A methionine in a target loop marks this site, lying between a short strand and a helix rich in arginine and lysine. The target is a MerR family transcriptional regulator from Corynebacterium durum, and the binder is a 77-residue minibinder that met it with two helices. Nothing here was measured: every structure and every effect on binding was predicted.

Target sequence: MDNQELLIGQLASATGVSVRSLRHYEKCGLITSTRMSNGYRCFSPTTINTVTRITMLLDAGFSLRAAAIILPCFELDDEGSVRVGMCPDVAREVRASLRDISRQAKKLKARREAIIKLAESGVGESLD

Starting binder: PSYKEILEDIRDEAYMLIEMTINDIHNNGGKVTKSDRFLLWVLFGILQSKADHPLMDRAAIMAKIKELRDKLAEVVN

The predicted pose of the binder on its target:
Amino acid sequence: MDNQELLIGQLASATGVSVRSLRHYEKCGLITSTRMSNGYRCFSPTTINTVTRITMLLDAGFSLRAAAIILPCFELDDEGSVRVGMCPDVAREVRASLRDISRQAKKLKARREAIIKLAESGVGESLD
Amino acid sequence: PSYKEILEDIRDEAYMLIEMTINDIHNNGGKVTKSDRFLLWVLFGILQSKADHPLMDRAAIMAKIKELRDKLAEVVN
């Protein structure tokens, strides 16, 4: 047993992620529990790192499905840089995720630029 | 699409997303959020992985990575 195993509530406290979300991650296969002799579900302390990475991927705009495919392929080189293994199945899902993120970012950027142009050209008009 | 075309699409989407993120950082006074830093870390990692792939032009990708890192360094506060 590495350090002390974590109950789901302790994992939630350590990561800032709700118990409901953690159960969902487990159901999706992103994190894995074992059963203690008393029947309680517990998690390895290394699960904290996994949950943190899931949160960061979601914050970056990846879907949970994309995170589930990408996360197991994460490797760190000696310099701490992320490398992502790209077998054909992983590559297809990574491409789909990046294209979706790019599409949404382009839409947001176009709206911001239109608003900025309107503000720049409308300064005199706002003096109404 | 062929597997090579998929890899090229990934490369090109990563390039575009990095450039958009750099522009967003620039427009936000050079401030980098934790989410921006993580996204950039992942995207540059994806590009490095593509540079190592035998179907891809390593020299071209490494040159673009350097260009993008230089642009990022110019805008970060």

Each mutant was made from the current lead, the best binder up to that point. All mutations were in the binder.

## Leu39 to Phe and Leu43 to Gln

Binding was modelled for Leu39 to Phe with Leu43 to Gln, which together hurt it. These second-helix leucines had grazed the target, Leu39 at Ala60 and Phe62, and Leu43 at Leu98. The mutant could not be placed reliably. Extra bulk or polarity may have suited this nonpolar surface poorly, but neither mutation was tested alone.

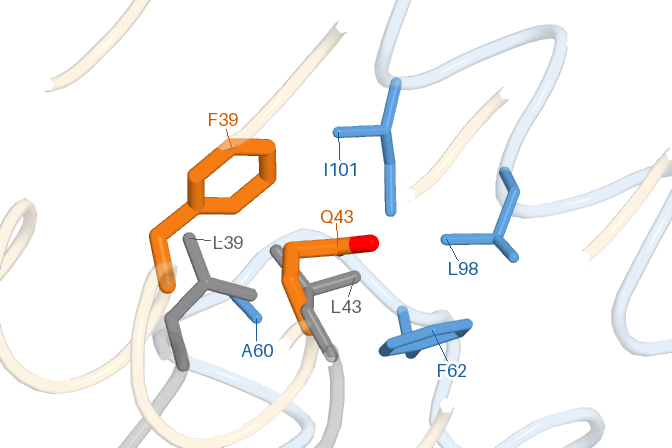
Leu39 to Phe and Leu43 to Gln, with old side chains gray, new ones orange, and target Ala60, Phe62, Leu98 and Ile101 blue. Here and below, any dashes link polar atoms that lie close in one sampled model; a bond that most other predictions lack is treated as absent in the text.

## Asn23 to Glu

Applied to the current lead, Asn23 to Glu was predicted to be binding-neutral. The first-helix asparagine had no lasting target contact, whereas glutamate formed a salt bridge with target Lys109. Such pairs often barely repay the cost of displacing water.

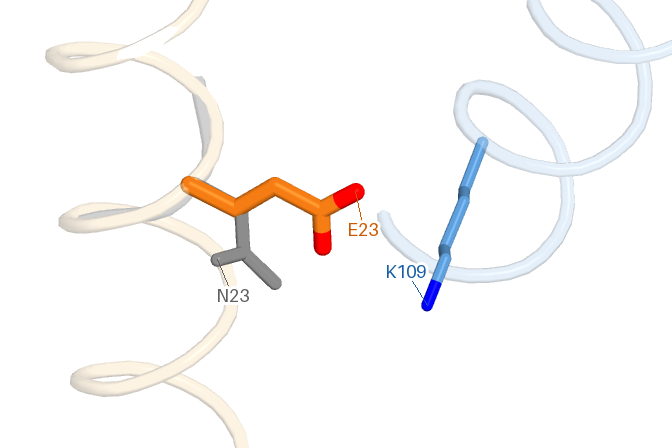
Asn23 to Glu beside target Lys109.

## Leu7 to Pro

Leu7 to Pro underperformed the current lead in predicted binding. Leucine had only brushed target Ala91, yet the mutant had no dependable binding geometry. Proline lacks a backbone amide hydrogen and probably disrupted the binder's first helix.

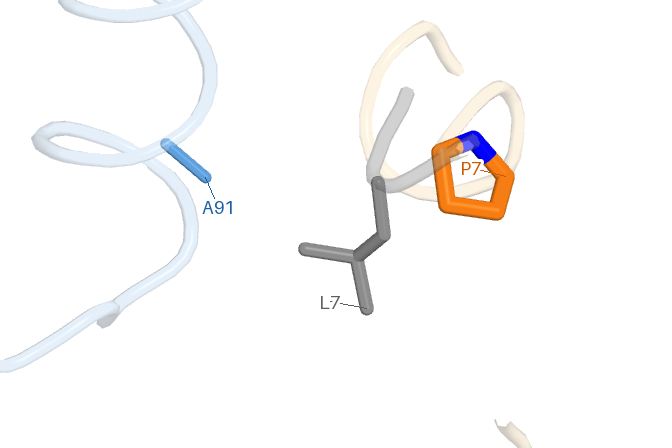
Leu7 to Pro beside target Ala91.

## Asp9 to Glu

Asp9 to Glu was expected to leave the binder holding the target less tightly. Aspartate, in the first helix, had lain against target Arg95 in a salt bridge, while glutamate gave no trustworthy complex. Since charge was conserved, side-chain length may have mattered.

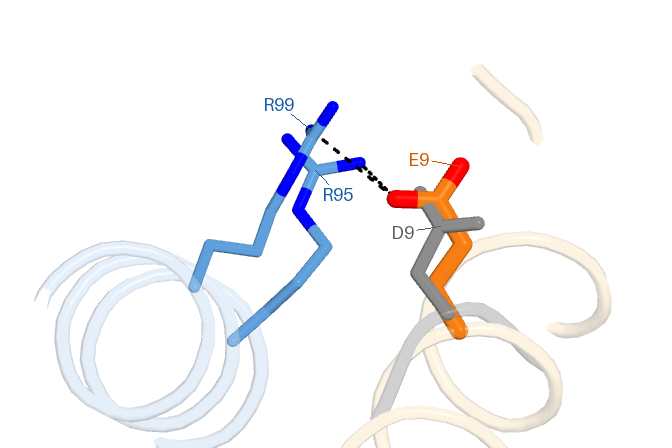
Asp9 to Glu with target Arg95 and Arg99.

## Phe38 to Ala

Relative to the current lead, Phe38 to Ala made the predicted interaction far stronger, and it was carried forward. From the second helix, phenylalanine had rested on target Met56, Leu57 and Phe74. Alanine sat against target Asp59 and Ala60 instead.

Binder Lys34 gained a salt bridge with target Asp59, binder Ser35 hydrogen-bonded to that residue's backbone, and binder Trp41 reached target Met56. The rigid ring had probably kept the helix from settling.

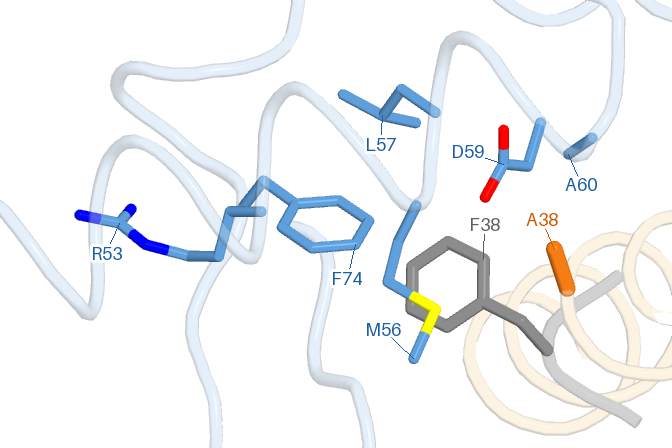
Phe38 to Ala with target Met56, Leu57, Asp59, Ala60 and Phe74.

## Glu13 to Asp and Lys50 to Met

Binding was computed for Glu13 to Asp with Lys50 to Met, which helped it, so both were kept. In the first helix, position 13 stayed against target Leu98, trading packing on target Arg99 and a hydrogen bond to target Ser102 for a salt bridge with Arg99. In the second, position 50 lost its faint contact with target Met86, while binder Val42 gained target Ala60. Neither mutation could be credited alone.

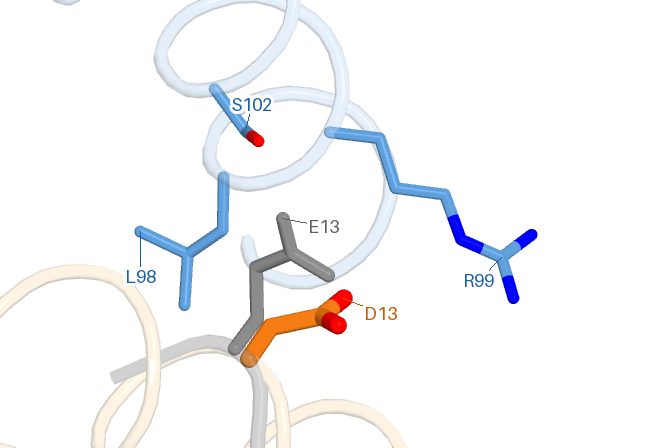
Glu13 to Asp with target Leu98, Arg99 and Ser102.

## Ile10 to Lys

Introduced into the current lead, Ile10 to Lys strongly disfavored predicted binding. This first-helix isoleucine had nestled among target Met86, Ala91, Val94 and Arg95. Lysine yielded no reliable arrangement, plausibly because it brought a positive charge into a largely nonpolar patch beside an arginine.

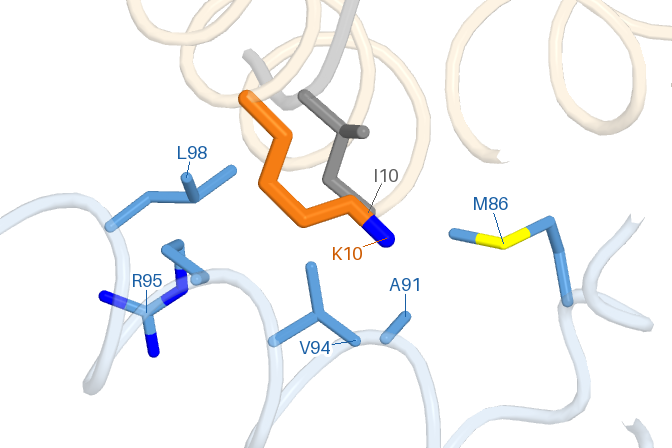
Ile10 to Lys with target Met86, Ala91, Val94 and Arg95.

## Ser49 to Thr

Ser49 to Thr roughly matched the current lead in modelled binding and was not kept. Both second-helix residues touched target Val84 and hydrogen-bonded to its backbone, which probably explained the tie. Binder Ile46 gained contact with target Val84, while binder Val42 lost target Ala60.

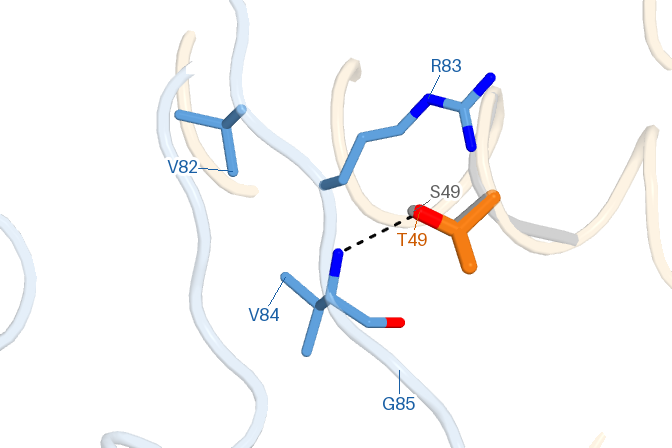
Ser49 to Thr with target Val82, Arg83, Val84 and Gly85.

## Trp41 to Gln

Trp41 to Gln was expected to tighten binding, and this mutant became the current lead. Glutamine preserved the second helix's contact with target Met56 and hydrogen bond to the backbone of target Gly80, but gave up target Val82. Again, binder Ile46 gained target Val84 and binder Val42 lost target Ala60. A smaller polar group may have supplied the hydrogen bond with less crowding.

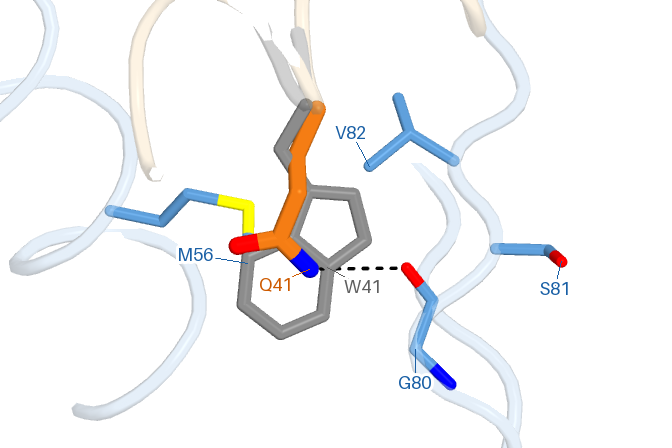
Trp41 to Gln with target Met56, Gly80 and Val82.

## Met16 to Glu

Compared with the current lead, Met16 to Glu made the computed interaction neither clearly stronger nor weaker, and was dropped. Packing against target Lys106 became a salt bridge. Elsewhere on the first helix, binder Asp13 regained its bridge with target Arg99 and binder Met20 reached target Lys106. The new contacts may merely have offset the lost packing.

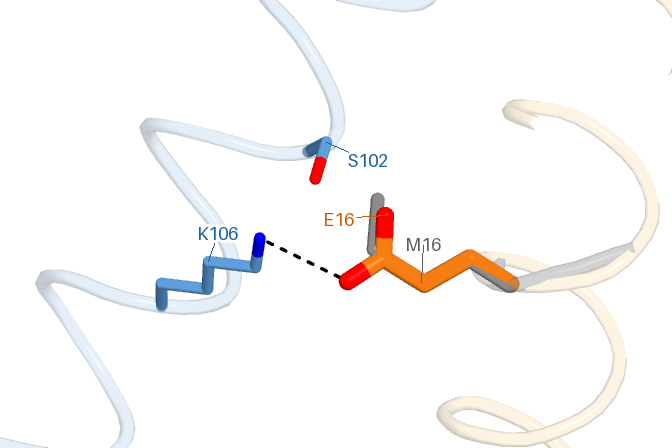
Met16 to Glu with target Ser102 and Lys106.

## Ala38 to Lys

Binding was modelled for Ala38 to Lys, which neither helped nor hurt appreciably, so alanine stayed. Both residues contacted target Met56, Asp59 and Ala60. Binder Lys34 and Gln41 lost packing on target Asp59 and Met56 respectively, while binder Met20 gained target Lys106. The position apparently accommodated a long, flexible chain more easily than a ring.

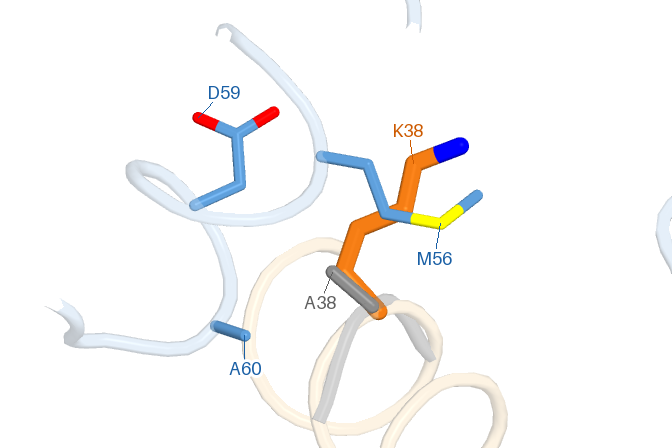
Ala38 to Lys with target Met56, Asp59 and Ala60.

## Ile10 to Tyr

Applied to the current lead, Ile10 to Tyr disfavored predicted binding. Tyrosine retained target Ala91 and Val94, added Met86 and Leu98, and left Arg95. Despite gains elsewhere, including a salt bridge from binder Asp13 to target Arg95, binder Ile6 lost its hold on target Ala91, Arg92 and Arg95. The ring may have levered that end of the helix away.

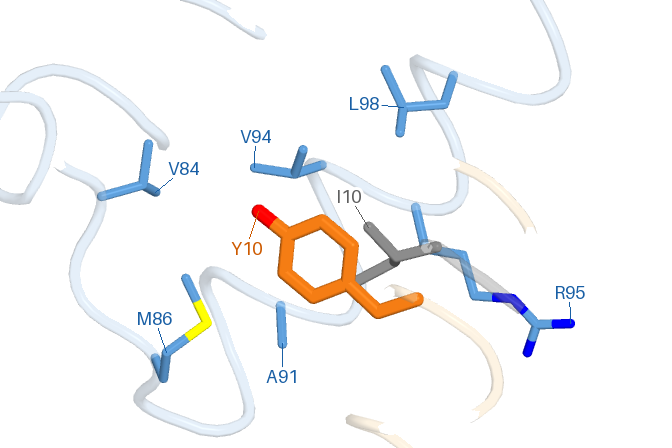
Ile10 to Tyr with target Met86, Ala91, Val94, Arg95 and Leu98.

## Tyr3 to Leu and Gly45 to Lys

Tyr3 to Leu with Gly45 to Lys fell far short of the current lead in predicted binding. The first-helix tyrosine had leaned on target Pro88 and hydrogen-bonded to the backbone of target Met86, whereas leucine only skimmed them. The second-helix glycine had lightly touched target Val82 through Val84, whereas lysine met target Phe74 and approached the like charge of target Arg53.

Binder Gln41 also lost its hydrogen bond to target Gly80. Lost anchoring, crowding or repulsion could each have contributed.

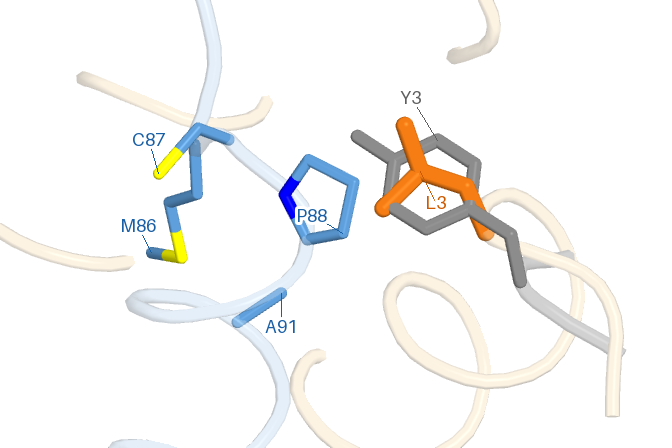
Tyr3 to Leu with target Met86, Cys87, Pro88 and Ala91.

## Ala14 to Phe

Ala14 to Phe was expected to leave the binder attached far less tightly. Alanine had just reached target Leu98 from the first helix, and the mutant found no convincing placement. There was probably too little room for a ring.

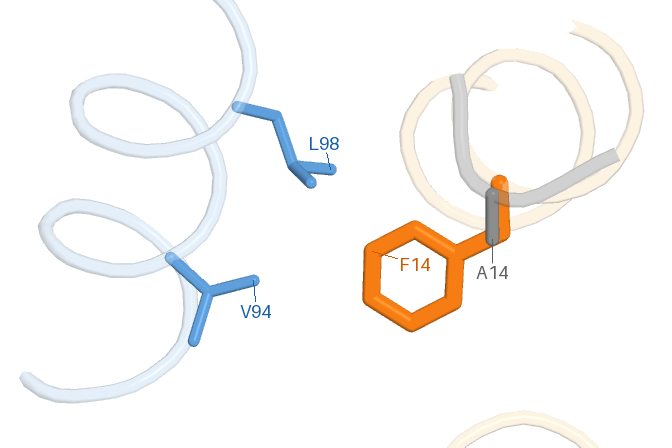
Ala14 to Phe with target Val94 and Leu98.

## Ile6 to Glu and Gln48 to Glu

Relative to the current lead, Ile6 to Glu with Gln48 to Glu left the predicted interaction about as strong, and neither was kept. Binder position 6 lost target Ala91 but stayed against Arg92 and Arg95, adding a salt bridge with Arg92. On the second helix, position 48 drew back from target Arg83. Gains and losses may have cancelled.

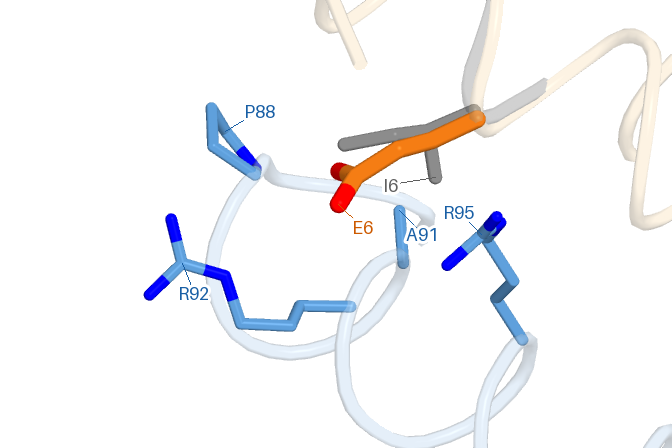
Ile6 to Glu with target Ala91, Arg92 and Arg95.

## Lys34 to Gly

Binding was computed for Lys34 to Gly, which made little difference and was not retained. This second-helix position lost its packing and salt bridge with target Asp59, while binder Asp13 paired with target Arg99. The lysine's bridge therefore seemed dispensable.

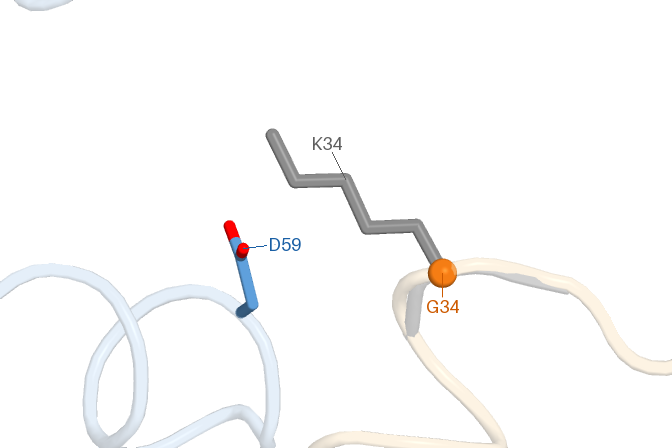
Lys34 to Gly beside target Asp59.

## What the predictions favored

The best design carried Glu13 to Asp, Phe38 to Ala, Trp41 to Gln and Lys50 to Met. Its interface was modelled with confidence, and its predicted binding far surpassed that of the start.

Final binder: PSYKEILEDIRDDAYMLIEMTINDIHNNGGKVTKSDRALLQVLFGILQSMADHPLMDRAAIMAKIKELRDKLAEVVN

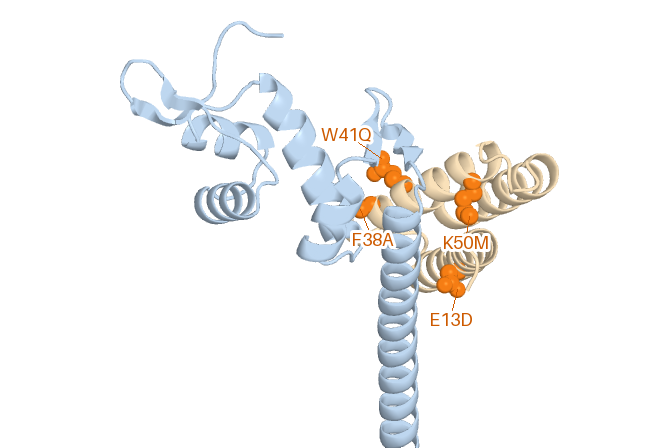
The final complex, with the target pale blue, the binder pale orange, and side chains that differ from the start as orange spheres.

On the binder's first helix, the predictions favored aliphatic Ile10 against target Ala91 and Val94, short acidic Asp9 beside target Arg95, and small Ala14 near target Leu98. Binder Tyr3, bonded to the backbone of target Met86, and binder Asp13 were supported only by paired mutations.

On the second helix, they favored alanine or flexible lysine at 38 against target Asp59 and Ala60, and glutamine at 41 and a small hydroxyl side chain at 49 for hydrogen bonds to the target backbone. Binder Leu39, Leu43, Gly45 and Met50 also belonged to the preferred design, though none was tested singly.

The predictions disfavored aromatic rings at binder positions 10, 14 and 38, lysine at 10, a longer acid at 9 and proline at 7. Extra peripheral salt bridges brought no clear gain. In these models, the target rewarded closely seated helices with compact nonpolar contacts and hydrogen bonds to its backbone.